# Substitutions in a minibinder against a winged helix-turn-helix protein

The target is a winged helix-turn-helix domain-containing protein from Streptosporangium.

Target sequence: MRRTKQMVEKTGQPAYLQIVDELRGQIRTGSLTPGTALPSIAQLGERFDVSASVVKAAISVLRTEGLVIGQQGKGVFVRQPPAEAPRPETPDVNAEILDQLAQTRQSVKELGDRLAALEAAVFAEPK

Starting binder sequence: SKEEQEAEFKEMFEQFKEAYRQGLLTPEKAAEPMAIFLEGEIMRGENIDWEIFDKLAREFYKDIQ

Modelled complex:
């Protein structure tokens, strides 16, 4: 059972990081082939016996590390490592929303220094 | 539903808090995967409840600062 279902250890490292380590290893060994889609969120959740949210957190880390890329309507793909080129993302999502997300990423990073200012940056008015 | 999305965000933040407590995540390194998590939701067609996300993110940074 363990070889066909990749269980996450309950103690120690957080589950999402264990999934990151496992998927990173599969990418490095070629078990997850560059240029191909990752299994769906639901399939990974079933495989690792975790919630969709934990899988999504793991994927976000893999995307942060540049090991996978997201494509609108097509899913998440293993990056082709020889290119090192920026990921060719042509999102179907409104460009304004993606720009707001970039602003949100910056604001969240600054939260530790400017807690009150983050709210103003995201919502236009203080609360 | 809002409750389901809130539960997903809470679980993501709990995973990140646990990583921080174990020295596996720093405040500087948390923001990017957090924002990319949201980008993933939007790319899947989800409507983000920004009030809930903002509240939980602020709580997360208070807990680790």

All structures here are models, and every effect on binding is a computed estimate that no experiment has checked.

## The first helix and the loop after it

The first candidate, L25->Y, sharply decreases predicted affinity, so the starting design remains the running best. Binder L25 sits in the loop after helix 1 and only grazes target Y16. With tyrosine there, the model cannot place the binder reliably. The larger ring may not fit this turn, though so light a contact says little about the cause.

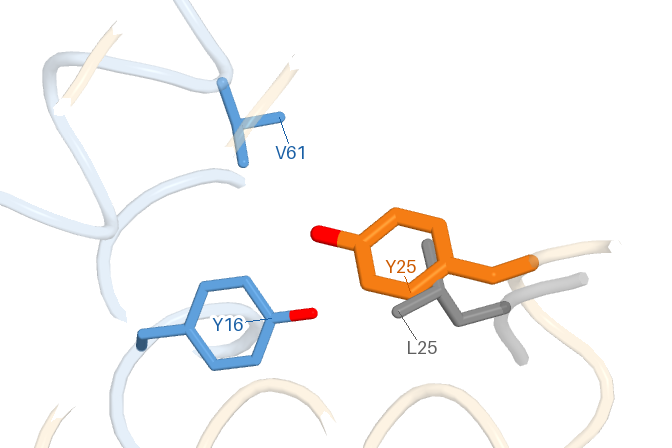
L25->Y laid onto the earlier pose, with the old side chain in gray, the new one in orange, and target Y16 and V61 in blue. Dashes in these pictures mark polar contacts in a single prediction; only those that persist from model to model count as bonds in the text.

With Q15->E, computed binding goes far down, and the substitution is dropped. Binder Q15, in helix 1, hydrogen-bonds to the backbone of target A15 and Y16 and rests against Y16 and V54. The glutamate version finds no convincing docked position. Trading an amide that can donate hydrogen bonds for a charged group may cost more than this particular design can absorb.

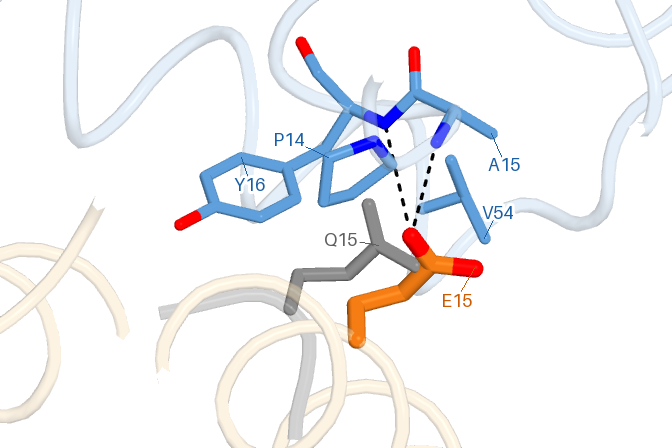
Q15->E beside target P14, A15, Y16 and V54.

## The third helix

K62->T is predicted to bind more tightly and becomes the running best. Neither lysine nor threonine makes a lasting contact with the target from this position in binder helix 3, so the contacts do not explain the gain.

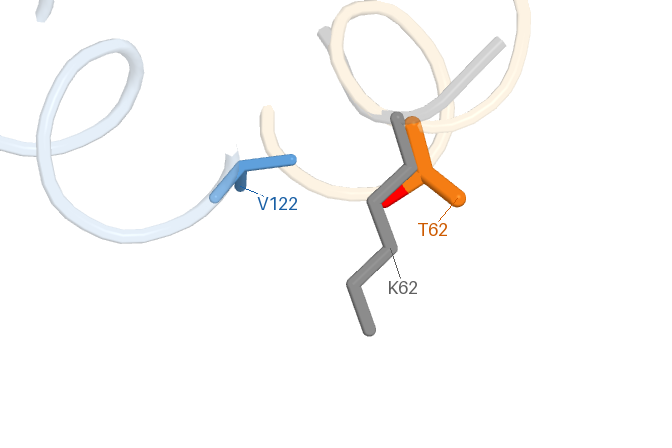
K62->T near target V122, with the old binder laid onto the new pose.

Predicted affinity decreases with A57->S, and alanine stays. Binder A57 brushes target L115, whereas serine holds no consistent contact and the binder shifts position. A hydroxyl is plausibly a poorer neighbor for that leucine, and serine also favors helices less than alanine does.

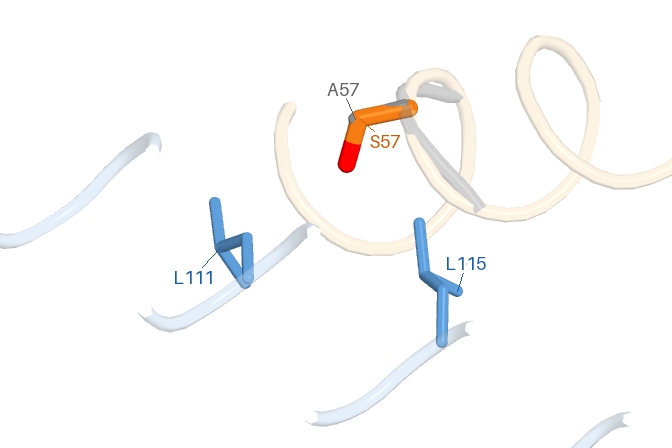
A57->S near target L111 and L115, with the old binder laid onto the new pose.

## The binding faces of the first and second helices

F37->I makes the design much less likely to bind, by the model, and is discarded. In binder helix 2, F37 lies against target K56 and A57; with isoleucine, no dependable complex emerges. The shorter, beta-branched side chain probably cannot cover the lysine's carbon chain and the alanine as the flat ring does.

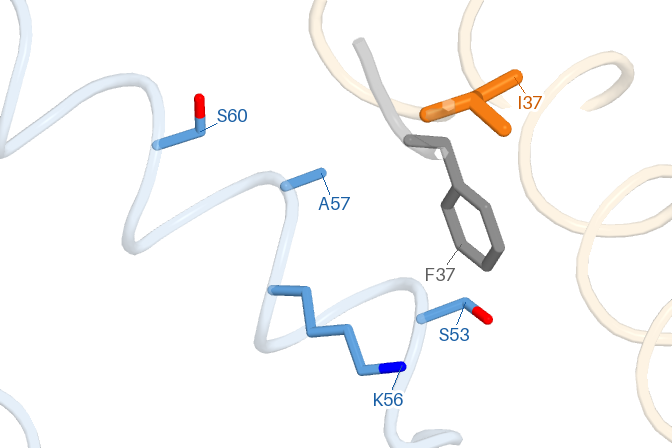
F37->I with target S53, K56, A57 and S60.

A19->P is predicted to diminish binding severely and is also left behind. Binder A19 touches target Y16 from within helix 1, and the proline candidate has no well-defined binding mode. Proline lacks the backbone NH that a helix needs, so it likely distorts the segment facing that tyrosine.

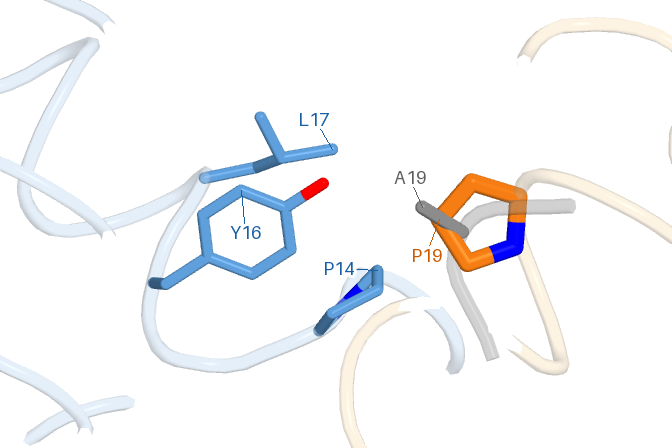
A19->P laid onto the earlier pose, near target P14, Y16 and L17.

Computed binding drops steeply for E32->W, so glutamate is retained. Binder E32, in helix 2, contacts target T64. Tryptophan keeps that contact and reaches target V108, while binder Q65 picks up target F123. These additions do not account for the loss. One possibility is that an acidic residue suits the vicinity of target R105, its salt-bridge partner in the starting design.

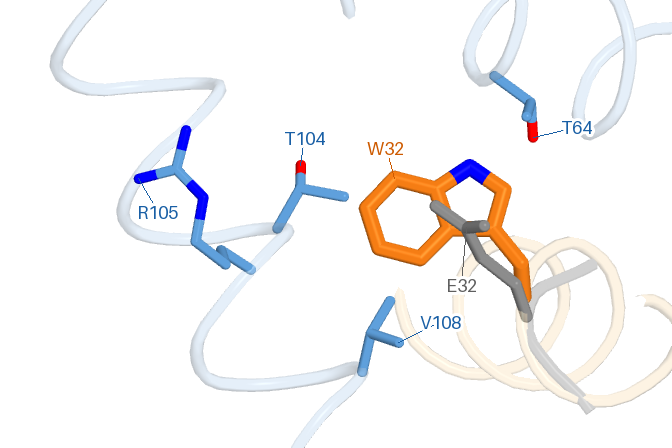
E32->W among target T64, T104, R105 and V108.

P33->L increases predicted affinity and joins K62->T in the running best. Binder P33, in helix 2, makes a backbone hydrogen bond with target S60. Leucine instead nestles against target S60 and V61, and binder F37 now supplies a backbone hydrogen bond to S60. Binder P27 and E28 also gain contacts with target F123 and E119, respectively. Added nonpolar surface and a more regular helix could both contribute.

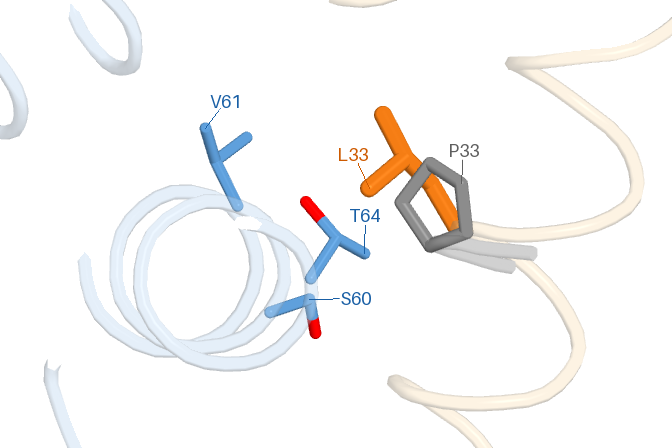
P33->L facing target S60, V61 and T64.

The F16->Q candidate is predicted to bind far more weakly and is set aside. Binder F16, in helix 1, leans on target Y16, and without it the binder's placement becomes uncertain. A flexible, polar glutamine is presumably a poor replacement in a contact between aromatic rings.

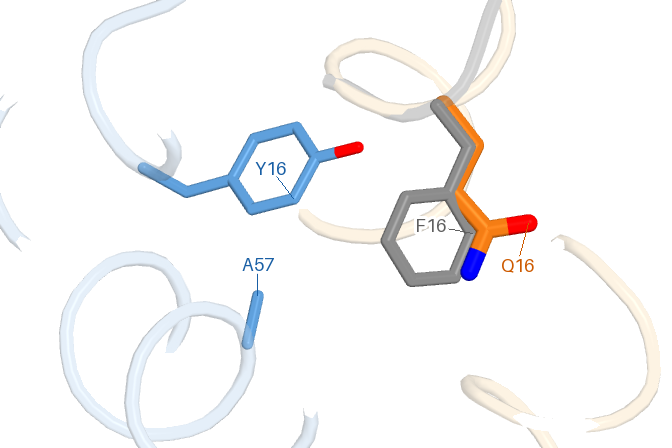
F16->Q laid onto the earlier pose, beside target Y16 and A57.

Q15->E, now tried alongside K62->T + P33->L, leaves predicted affinity about the same, and glutamine stays. Binder E15 still hydrogen-bonds to the backbone of target A15 and Y16 in the model, and lies against A15 as well as Y16 and V54. Since the same substitution was very costly earlier, its effect seems to depend on the rest of the binder, perhaps on how well helix 2 is seated.

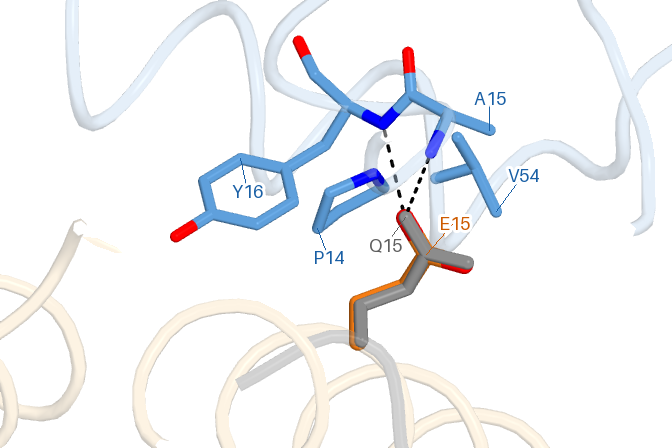
Q15->E with target P14, A15, Y16 and V54.

## The edges of the interface

Computed binding is essentially unchanged by R58->L, which is not carried forward. Either side chain reaches target L118 from binder helix 3, suggesting that arginine's carbon chain and leucine do a similar job. Elsewhere, binder A31 gains a contact with target L115, while binder E28 loses one with target E119.

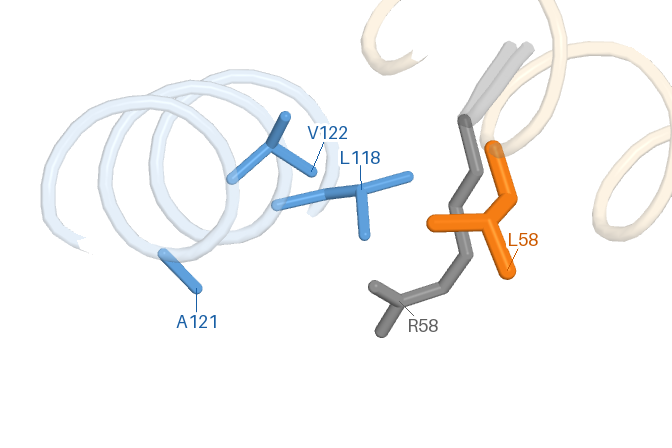
R58->L near target L118, A121 and V122.

E11->Q brings a large decrease in predicted affinity and is rejected. Binder E11, in helix 1, hydrogen-bonds to target S51 and touches S53 and V54. Glutamine keeps the first two interactions but loses V54. The charge may matter too: these target residues lie at the start of a helix, where a carboxylate is often favorable.

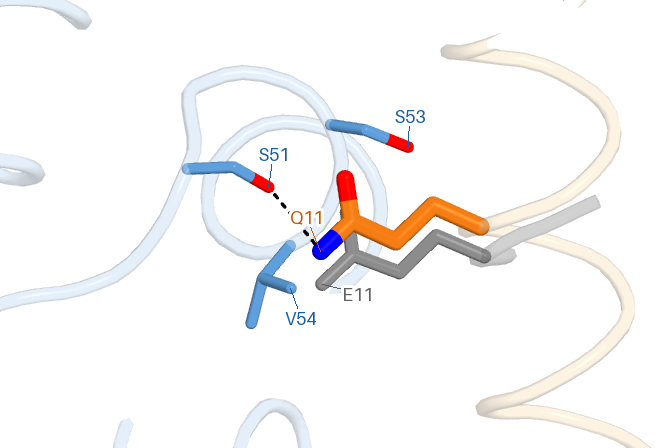
E11->Q beside target S51, S53 and V54.

## The start of the second helix and the end of the first

With L33->Q, the design is predicted to bind more weakly, so leucine remains. Binder Q33 still touches target V61 and adds a hydrogen bond to T64, but gives up leucine's contact with S60. Binder E32 also loses target T64, and binder F37 loses its backbone hydrogen bond to target S60. Leucine's advantage over both proline and glutamine suggests a preference for a nonpolar, helix-friendly residue.

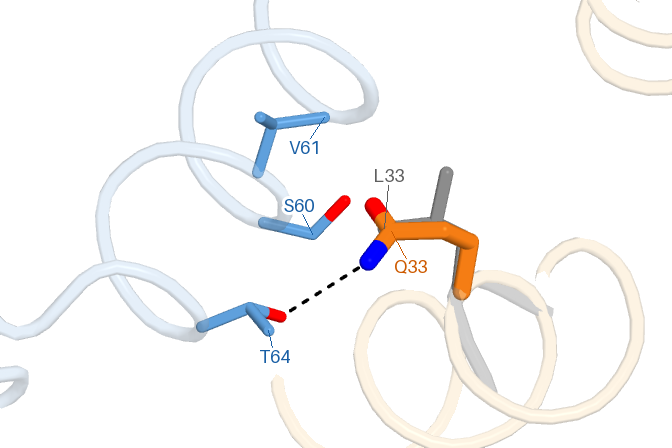
L33->Q facing target S60, V61 and T64.

A31->R is predicted to boost binding and enters the running best. Binder A31, in helix 2, only skims target L115. Arginine extends along target L115 and A116 and forms a salt bridge with E119, so both its carbon chain and its charge appear useful. Binder E28 no longer crowds the like-charged E119, and binder P27 loses target F123. Meanwhile, binder F16, I36 and E39 gain contacts with target A57, V108 and L111, respectively, so the benefit may be spread across the interface.

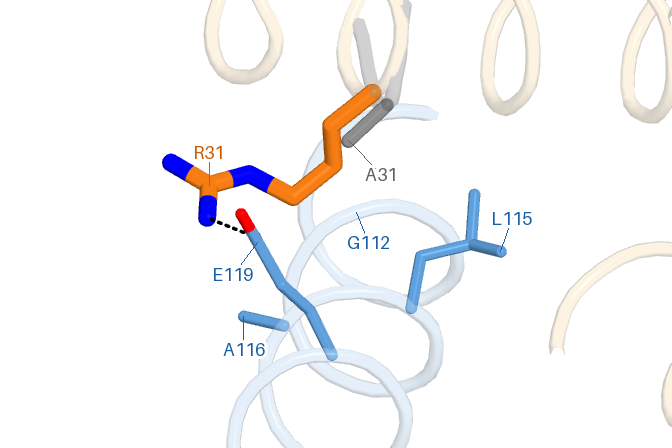
A31->R with target G112, L115, A116 and E119.

By the model, E18->N is far less likely to bind, and it is not kept. Binder E18, in helix 1, rests on target P14, while the shorter asparagine has no stable partner. Binder A19 and L24 gain contacts with target P14 and G12, respectively. Further back, binder E8 loses its backbone hydrogen bond to target S53, and binder E11 trades packing against S53 and V54 for a hydrogen bond to S53. The lost reach may reseat the whole helix unfavorably.

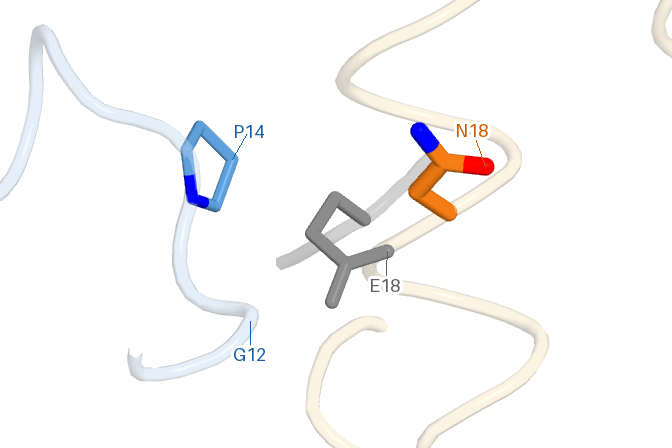
E18->N near target G12 and P14.

K29->L sends computed binding far down, leaving the running best as it is. Binder K29, in helix 2, hydrogen-bonds to target T64, and the leucine candidate cannot be docked with any certainty. Leucine's side chain cannot make that bond, which is a plausible cause.

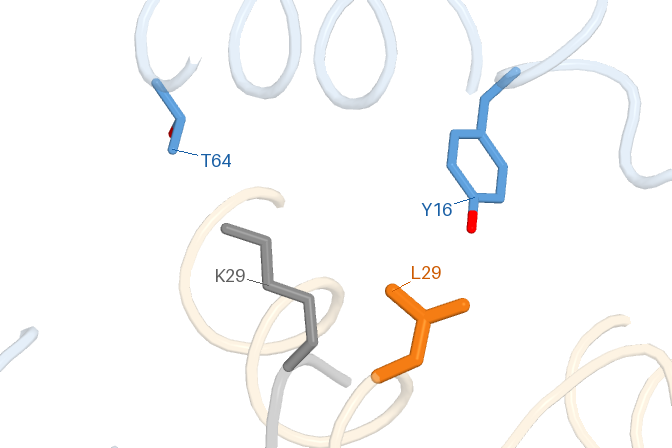
K29->L near target Y16 and T64.

## The interface as a whole

The best design overall carries A31->R + P33->L + K62->T and is predicted to bind much more tightly than the starting binder, with a confidently modeled interface.

Final binder sequence: SKEEQEAEFKEMFEQFKEAYRQGLLTPEKARELMAIFLEGEIMRGENIDWEIFDKLAREFYTDIQ

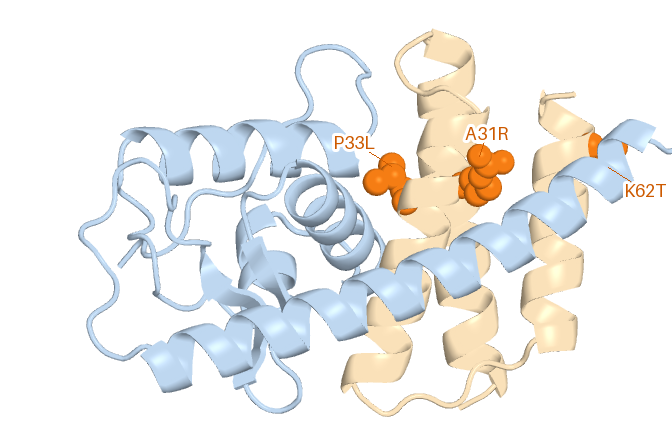
The final complex, with the target in pale blue, the binder in pale orange, and side chains that differ from the start as orange spheres.

On binder helix 1, the predictions favor glutamate at 11 for target S51, S53 and V54, an aromatic ring at 16 and alanine at 19 against target Y16, and glutamate's reach at 18 for target P14. Glutamine is the safer choice at 15, since glutamate is tolerated in only one of the two backgrounds tried.

On binder helix 2, they favor a hydrogen-bonding lysine at 29 for target T64, a long, positive side chain at 31 for target L115 and E119, glutamate over tryptophan at 32, leucine at 33 for target S60 and V61, and phenylalanine at 37 over target K56 and A57. On helix 3, they prefer alanine to serine at 57 and threonine to lysine at 62, while 58 accepts arginine or leucine.

The predictions argue against proline in the contacting helices, polar replacements at binder positions 16, 33 and 57, and bulky aromatics at 25 or 32. An extra contact or hydrogen bond does not by itself raise predicted affinity, so judge each substitution by what it displaces as well as what it adds.